# Mutating a minibinder against a TfoX domain-containing protein

The target is a TfoX domain-containing protein from Bacillota, possibly just one domain of it: MMGILSDLPNIGEIVEKQLNDVGITTYEQLKECGSKQAWLKVRAIDPSACIHRLYALEGAILGVKKNQLPIETKAELKNFFNAFSK

The starting design is a 94-residue minibinder: NLEEYLKEYLEFKKYIIKTANEIKELKEKLKNIPTKDRKRYEEAVKEFDEFEKSGEYDKLKKDPGYSMDGLIRIFRAFIYILVRLESILARANA

A model of the two together, with the target as the first chain:
Amino acid sequence: MMGILSDLPNIGEIVEKQLNDVGITTYEQLKECGSKQAWLKVRAIDPSACIHRLYALEGAILGVKKNQLPIETKAELKNFFNAFSK
Amino acid sequence: NLEEYLKEYLEFKKYIIKTANEIKELKEKLKNIPTKDRKRYEEAVKEFDEFEKSGEYDKLKKDPGYSMDGLIRIFRAFIYILVRLESILARANA
């Protein structure tokens, strides 16, 4: 099977499989879902998914490495992570 | 700050409503599809139906003062229900 998602930045074979397991198999599906909801779905099957996984998913959608996300974007994602993880 | 809190609050409501709509779609889609997971389907649907019957979801949608902790609790419950239904669909299509 072609690794379409694993061709995206920050997404390896393990994360691609996790996304596939929760019904996300294409870039368009990932983009429509958004990084926040995709992260929650992955966390439902892998409770170890951390904030860096959330950054990775947003970077994949935007086509950039996770450490190159705009600082405003990282701050928004961190606020989401903190609110959910309380 | 207050502006960031309100943004996150409204975003959580939006995601919860989106998730509930996806659950409803999968509930109907899987209702008549042959699957070995019929018991898992019924359990997931029962959990969602109980949230709807309780009135908690209606309060979430209509009450601007619904708590952030309540939003997060319902969001966790709904996303777990959705993932279970998505898994059942994937197995039914295999």

The site is mostly helical and includes target residues D21 to G23, a stretch from E32 to I45, and another from E76 to F84. The binder faces it with helices 1 and 4. All structures and outcomes here are model predictions, untested by experiment. Each variant is built from, and compared with, the best design so far: the incumbent.

## E22D

Problem: What does shortening an acidic side chain with E22D, in helix 1, do?

Solution: Predicted binding is unchanged, and the incumbent stays. Binder E22 only grazes target Q37 and K41, while D22 makes no consistent contact, so there seems little to lose.

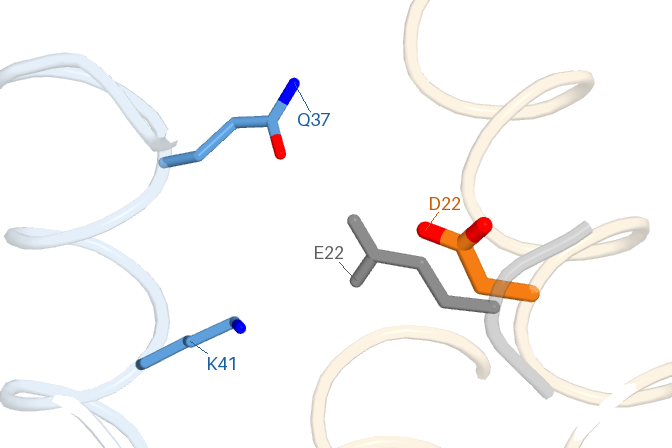
E22D near target Q37 and K41, with the old side chain gray, the new one orange and target residues blue. In every panel, a dashed line is a polar contact in that particular model; the text follows the consensus of the predictions, so the two can differ.

## I72V, R76Y and I79M

Problem: How do I72V, R76Y and I79M fare together in helix 4?

Solution: The variant scores below the incumbent and is dropped. Binder I72 and R76 originally rest against target F84, with R76 also hydrogen-bonding to its backbone, while I79 meets target L40 and K41. The variant cannot be placed reliably, and no single mutation can be blamed.

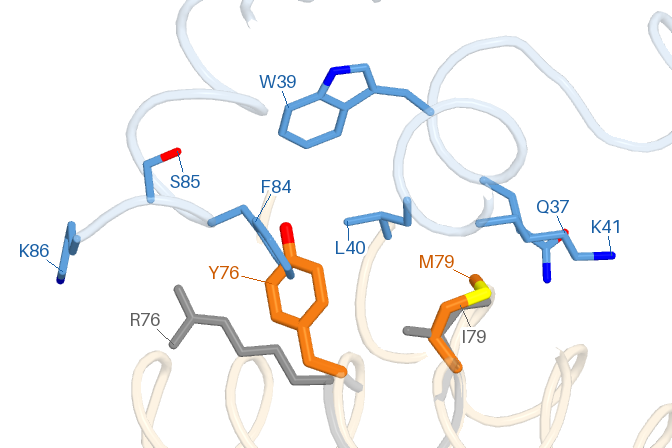
R76Y and I79M laid onto the earlier pose, with target residues including L40, K41 and F84.

## I79Y

Problem: Does I79Y, an aromatic substitution in helix 4, make a difference?

Solution: It is predicted to be neutral and is not kept. The pose shifts: binder position 79 leaves target L40 and K41 to lie against D21 and I45, hydrogen-bonding to D21. Binder E8 gains hydrogen bonding to target Q37, but F12 loses target F84 and F75 loses L40. These exchanges may cancel out.

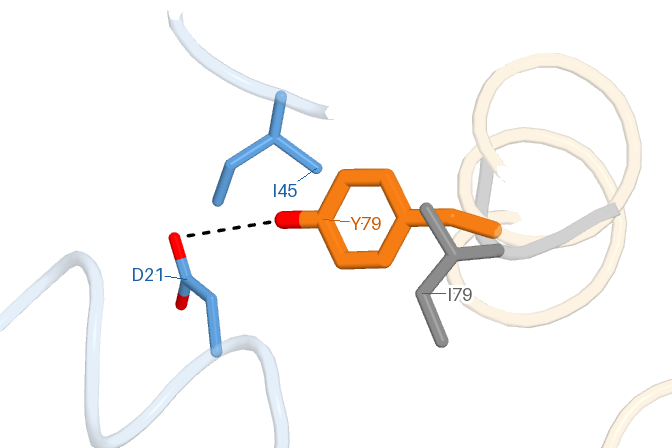
I79Y with target D21 and I45, the old binder laid onto the new pose.

## E8K

Problem: What follows from the charge reversal E8K in helix 1?

Solution: Predicted binding is reduced, so the incumbent stands. Binder E8 lies against target N79 and F80, close to the like-charged E76. Lysine might seem a natural remedy, but the variant has no dependable pose to explain the result.

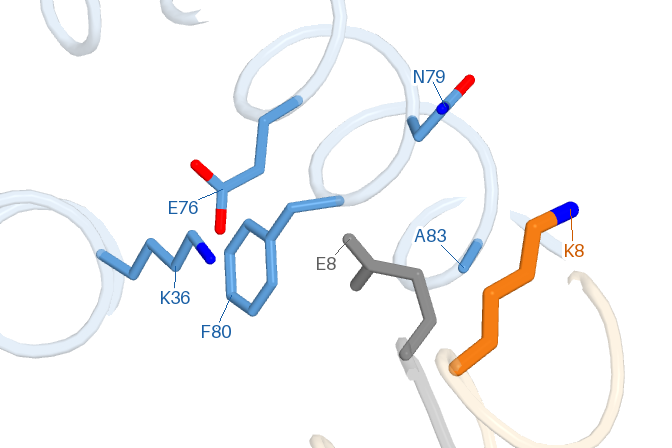
E8K with target K36, E76, N79, F80 and A83.

## E8L

Problem: And a hydrophobic residue at the same position, E8L?

Solution: This is a large predicted gain, and the variant becomes the incumbent. Binder L8 keeps the contacts with target N79 and F80 without putting a negative charge beside E76, and binder V83 picks up target V22. Given the lysine result, this spot probably prefers an uncharged side chain that can cover the F80 ring.

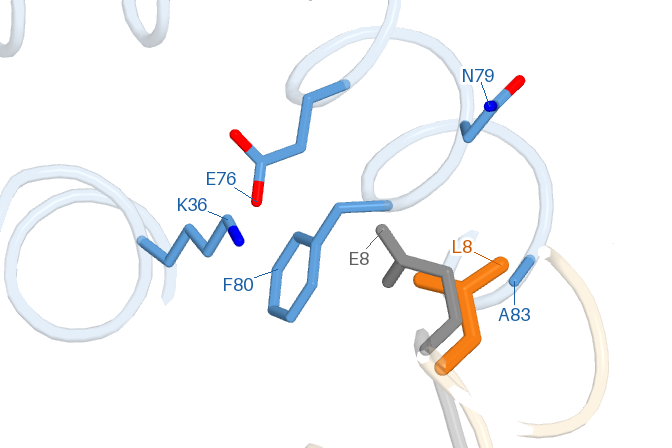
E8L with target K36, E76, N79, F80 and A83.

## S87T

Problem: Does adding a methyl group in helix 4 with S87T matter?

Solution: The mutation is computed to be favorable and is carried forward. Serine and threonine both just brush target D21, so the contacts do not explain the improvement.

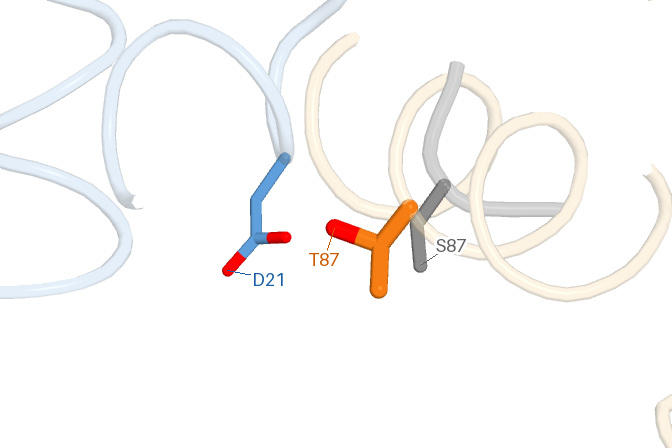
S87T beside target D21.

## E86R

Problem: How does the charge reversal E86R in helix 4 fare?

Solution: It is predicted to be deleterious and is discarded. Binder E86 sits against target V22 and K41, forming a salt bridge with the lysine. R86, in a different pose, only skims target N20 and D21. Bringing a positive charge toward K41 is a plausible cause.

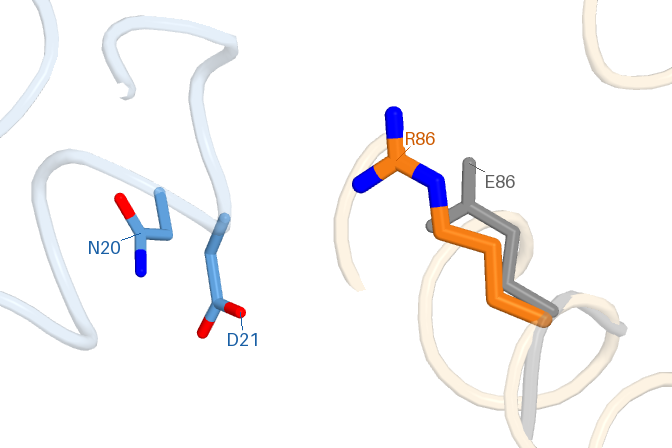
E86R with target N20 and D21, the old binder laid onto the new pose.

## F12Y

Problem: What does one extra hydroxyl, from F12Y in helix 1, do?

Solution: The variant scores far below the incumbent, so phenylalanine stays. Binder F12 nestles among target F80, A83 and F84. Y12 keeps both aromatic partners but loses A83, and binder L8 and E11 lose F80. Despite added contacts from helix 4, the hydroxyl seems to fit poorly in this nonpolar patch.

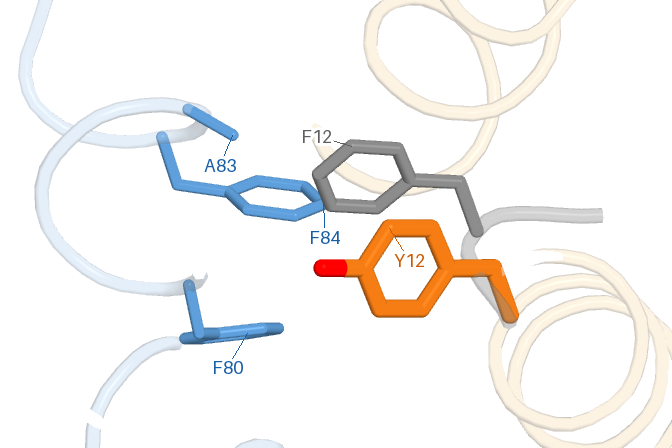
F12Y with target F80, A83 and F84.

## Y15M

Problem: What happens when Y15M replaces a ring in helix 1 with a flexible chain?

Solution: Predicted binding is improved, making this the incumbent. Binder M15 meets the same target residues as the tyrosine: K36, Q37 and F80. Binder T19 gains a hydrogen bond to Q37, while E11 loses its contact with F80 and K18 its contact with Q37. Methionine may adapt more easily to the available space.

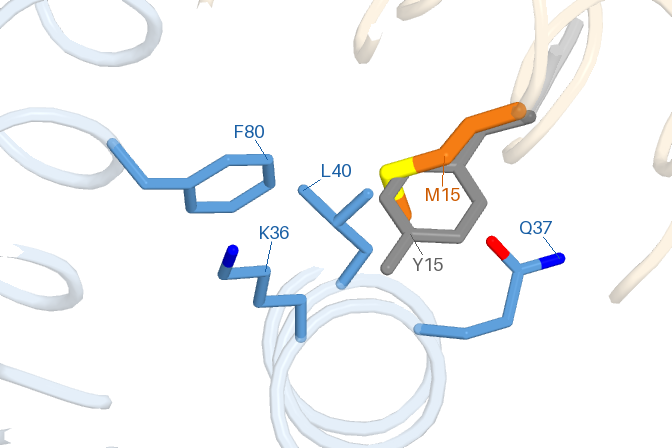
Y15M with target K36, Q37, L40 and F80.

## F12Y, I79L and V83S

Problem: How does F12Y behave alongside I79L and V83S in helix 4?

Solution: The combination is a large predicted loss and is set aside. In the incumbent, F12 covers target F80, A83 and F84, I79 touches L40, and V83 contacts V22, K41 and A44. No trustworthy pose emerges for the variant. F12Y was costly alone and could account for the result, leaving the other mutations' effects unknown.

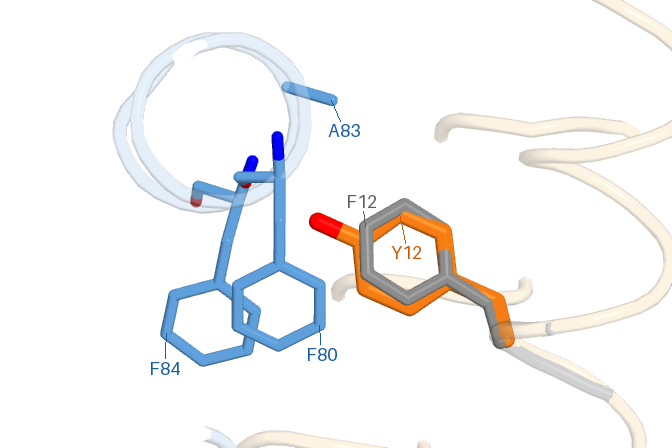
F12Y laid onto the earlier pose, with target F80, A83 and F84.

## M15E, K61L and I79V

Problem: What comes of combining M15E, K61L and I79V, in helices 1, 3 and 4?

Solution: Predicted binding is sharply reduced, and none is kept. Binder M15 lies across target K36, Q37 and F80, whereas E15 hardly reaches Q37. Position 61 has no stable target contact either way, and V79 retains target L40. Lost packing at position 15 is the likeliest explanation, though this variant does not isolate it.

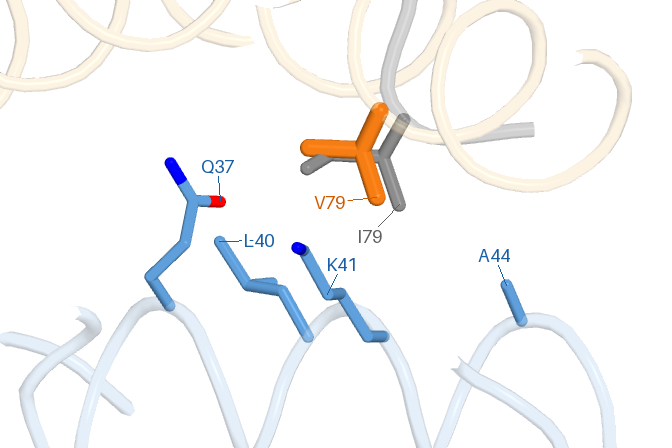
I79V with target Q37, L40, K41 and A44.

## E4N

Problem: Does removing a charge early in helix 1 with E4N register?

Solution: The variant scores level with the incumbent, which stays. Both side chains make only glancing contact with target N79, consistent with a peripheral position.

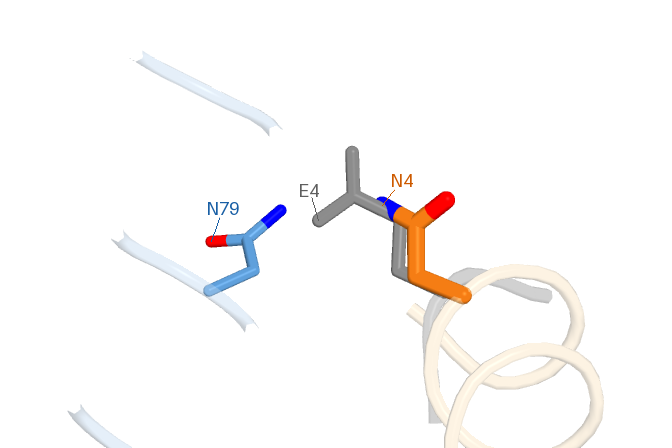
E4N beside target N79.

## E11A

Problem: What is the effect of trimming a helix 1 side chain with E11A?

Solution: It is computed to be strongly unfavorable, so E11 remains. The glutamate lies along target K36 and forms a salt bridge with it, apparently outweighing the nearby negative charge of target E76. Alanine loses that contact, and binder M15 loses target Q37. New contacts from binder K18 and L82 do not appear to compensate.

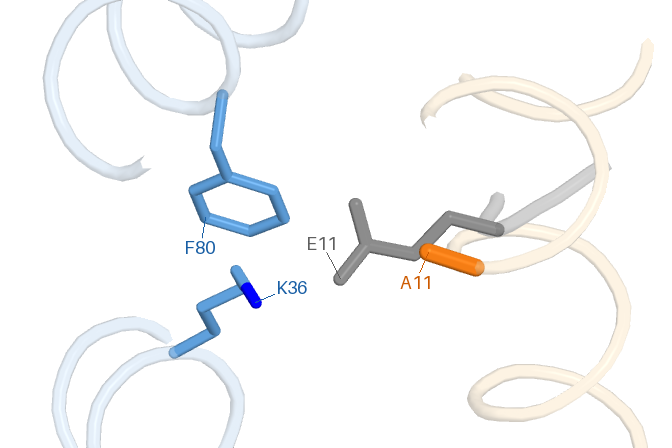
E11A with target K36 and F80.

## F75L

Problem: How does F75L, an aromatic-to-aliphatic change in helix 4, compare?

Solution: It is predicted to be beneficial and joins the incumbent. Binder L75 keeps the phenylalanine's contacts with target L40 and F84, and binder M15 now reaches L40 too. The smaller side chain may let the surrounding nonpolar groups settle together.

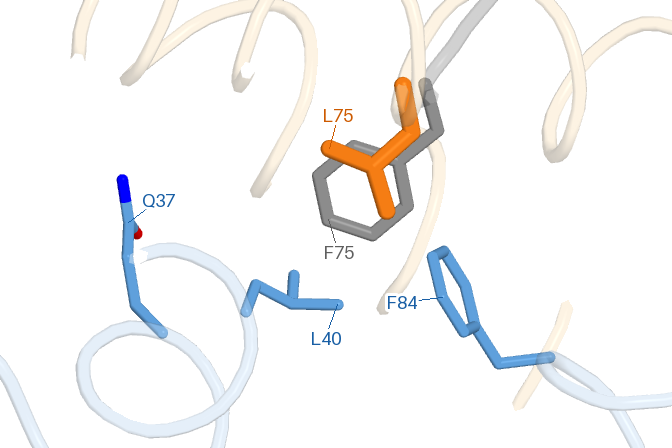
F75L with target Q37, L40 and F84.

## I79V

Problem: What does I79V do by itself?

Solution: Predicted binding is essentially unchanged, and isoleucine stays. Binder V79 holds on to target L40 and adds K41. This tolerance strengthens the suspicion that M15E drove the earlier combined loss, although the background now differs.

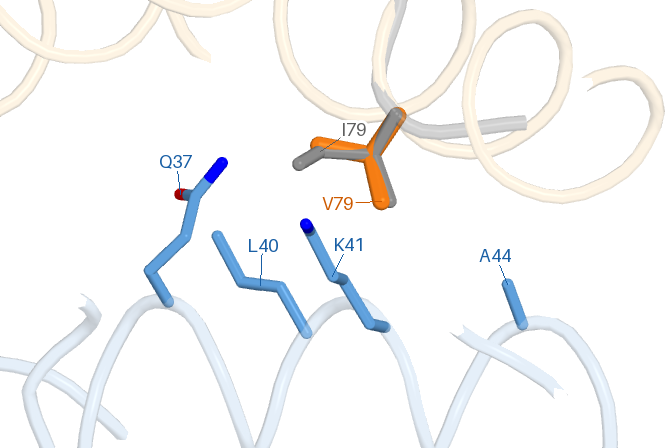
I79V with target Q37, L40, K41 and A44.

## L8Y

Problem: How does a larger side chain in helix 1, L8Y, fare?

Solution: The mutation is computed to be neutral, so leucine is retained. Binder Y8 keeps target N79 and F80, adds A83, and hydrogen-bonds to both the side chain and backbone of E76. The extra contacts bring no net benefit; uncharged packing, which both residues offer, may be what counts.

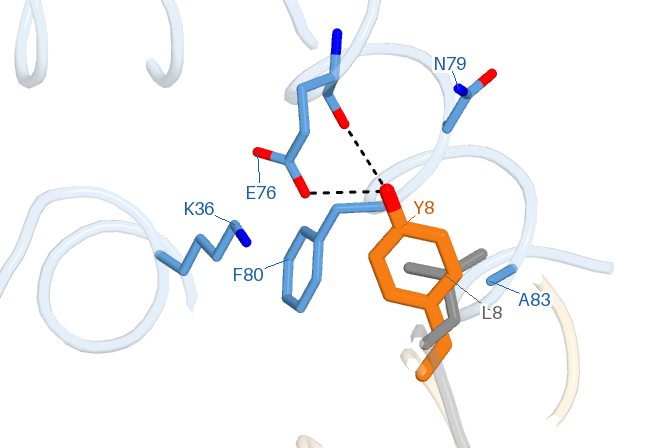
L8Y with target K36, E76, N79, F80 and A83.

## R73E, L75V and L82A

Problem: What do R73E, L75V and L82A do together in helix 4?

Solution: The trio gives a predicted gain and is adopted. Binder V75 keeps target F84 but releases L40, A82 gives up a faint contact with K41, and position 73 has no persistent target contact before or after. In helix 1, E4 gains a hydrogen bond to target N79, and E22 and K18 engage Q37. Binder E86 loses its salt bridge with K41, so that pairing seems dispensable here. Credit cannot be assigned to any one mutation.

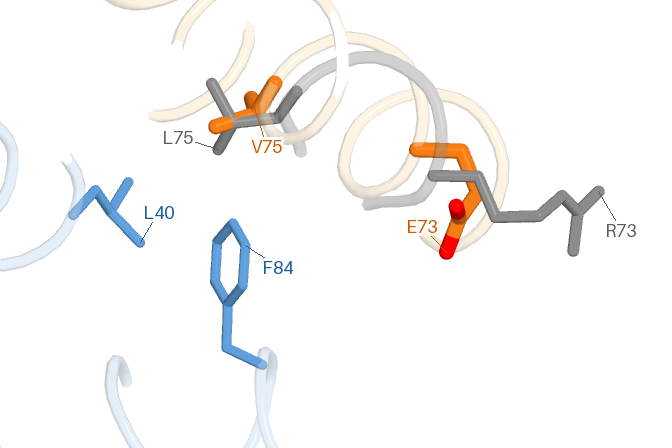
L75V and R73E, with target L40 and F84.

## What this target wants

The last incumbent is the best design overall, carrying E8L, Y15M, R73E, F75V, L82A and S87T. It scores far above the start, with a confidently predicted interface.

Final sequence: NLEEYLKLYLEFKKMIIKTANEIKELKEKLKNIPTKDRKRYEEAVKEFDEFEKSGEYDKLKKDPGYSMDGLIEIVRAFIYIAVRLETILARANA

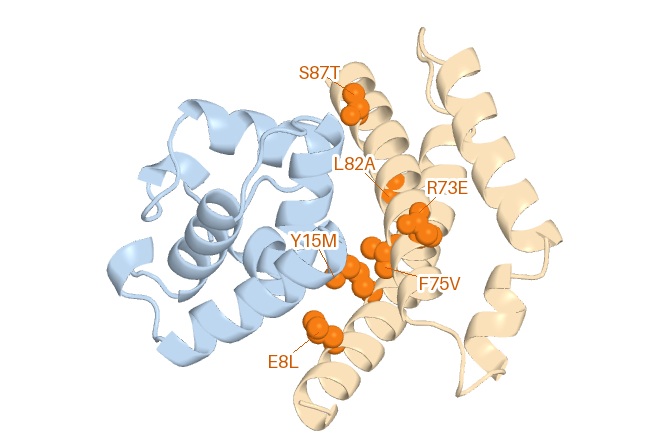
The final complex, with the target pale blue, the binder pale orange and side chains that differ from the start as orange spheres.

The predictions favor nonpolar coverage of target L40, F80, A83 and F84. On binder helix 1, that means leucine or tyrosine at position 8, phenylalanine at 12 and methionine at 15. On helix 4, they favor an aliphatic residue at 75 and accept isoleucine or valine at 79. Binder I72 and R76 also meet target F84, and V83 covers V22, K41 and A44, though none of these was mutated alone.

Among polar positions, the predictions favor E11 opposite target K36, and threonine at 87, which in the final model hydrogen-bonds to the backbone of target D21. That model also pairs binder K7 with target E76, E22 with K41, and T19 with Q37.

They argue against glutamate or lysine at binder position 8, alanine at 11, tyrosine at 12, arginine at 86 and, less certainly, glutamate at 15.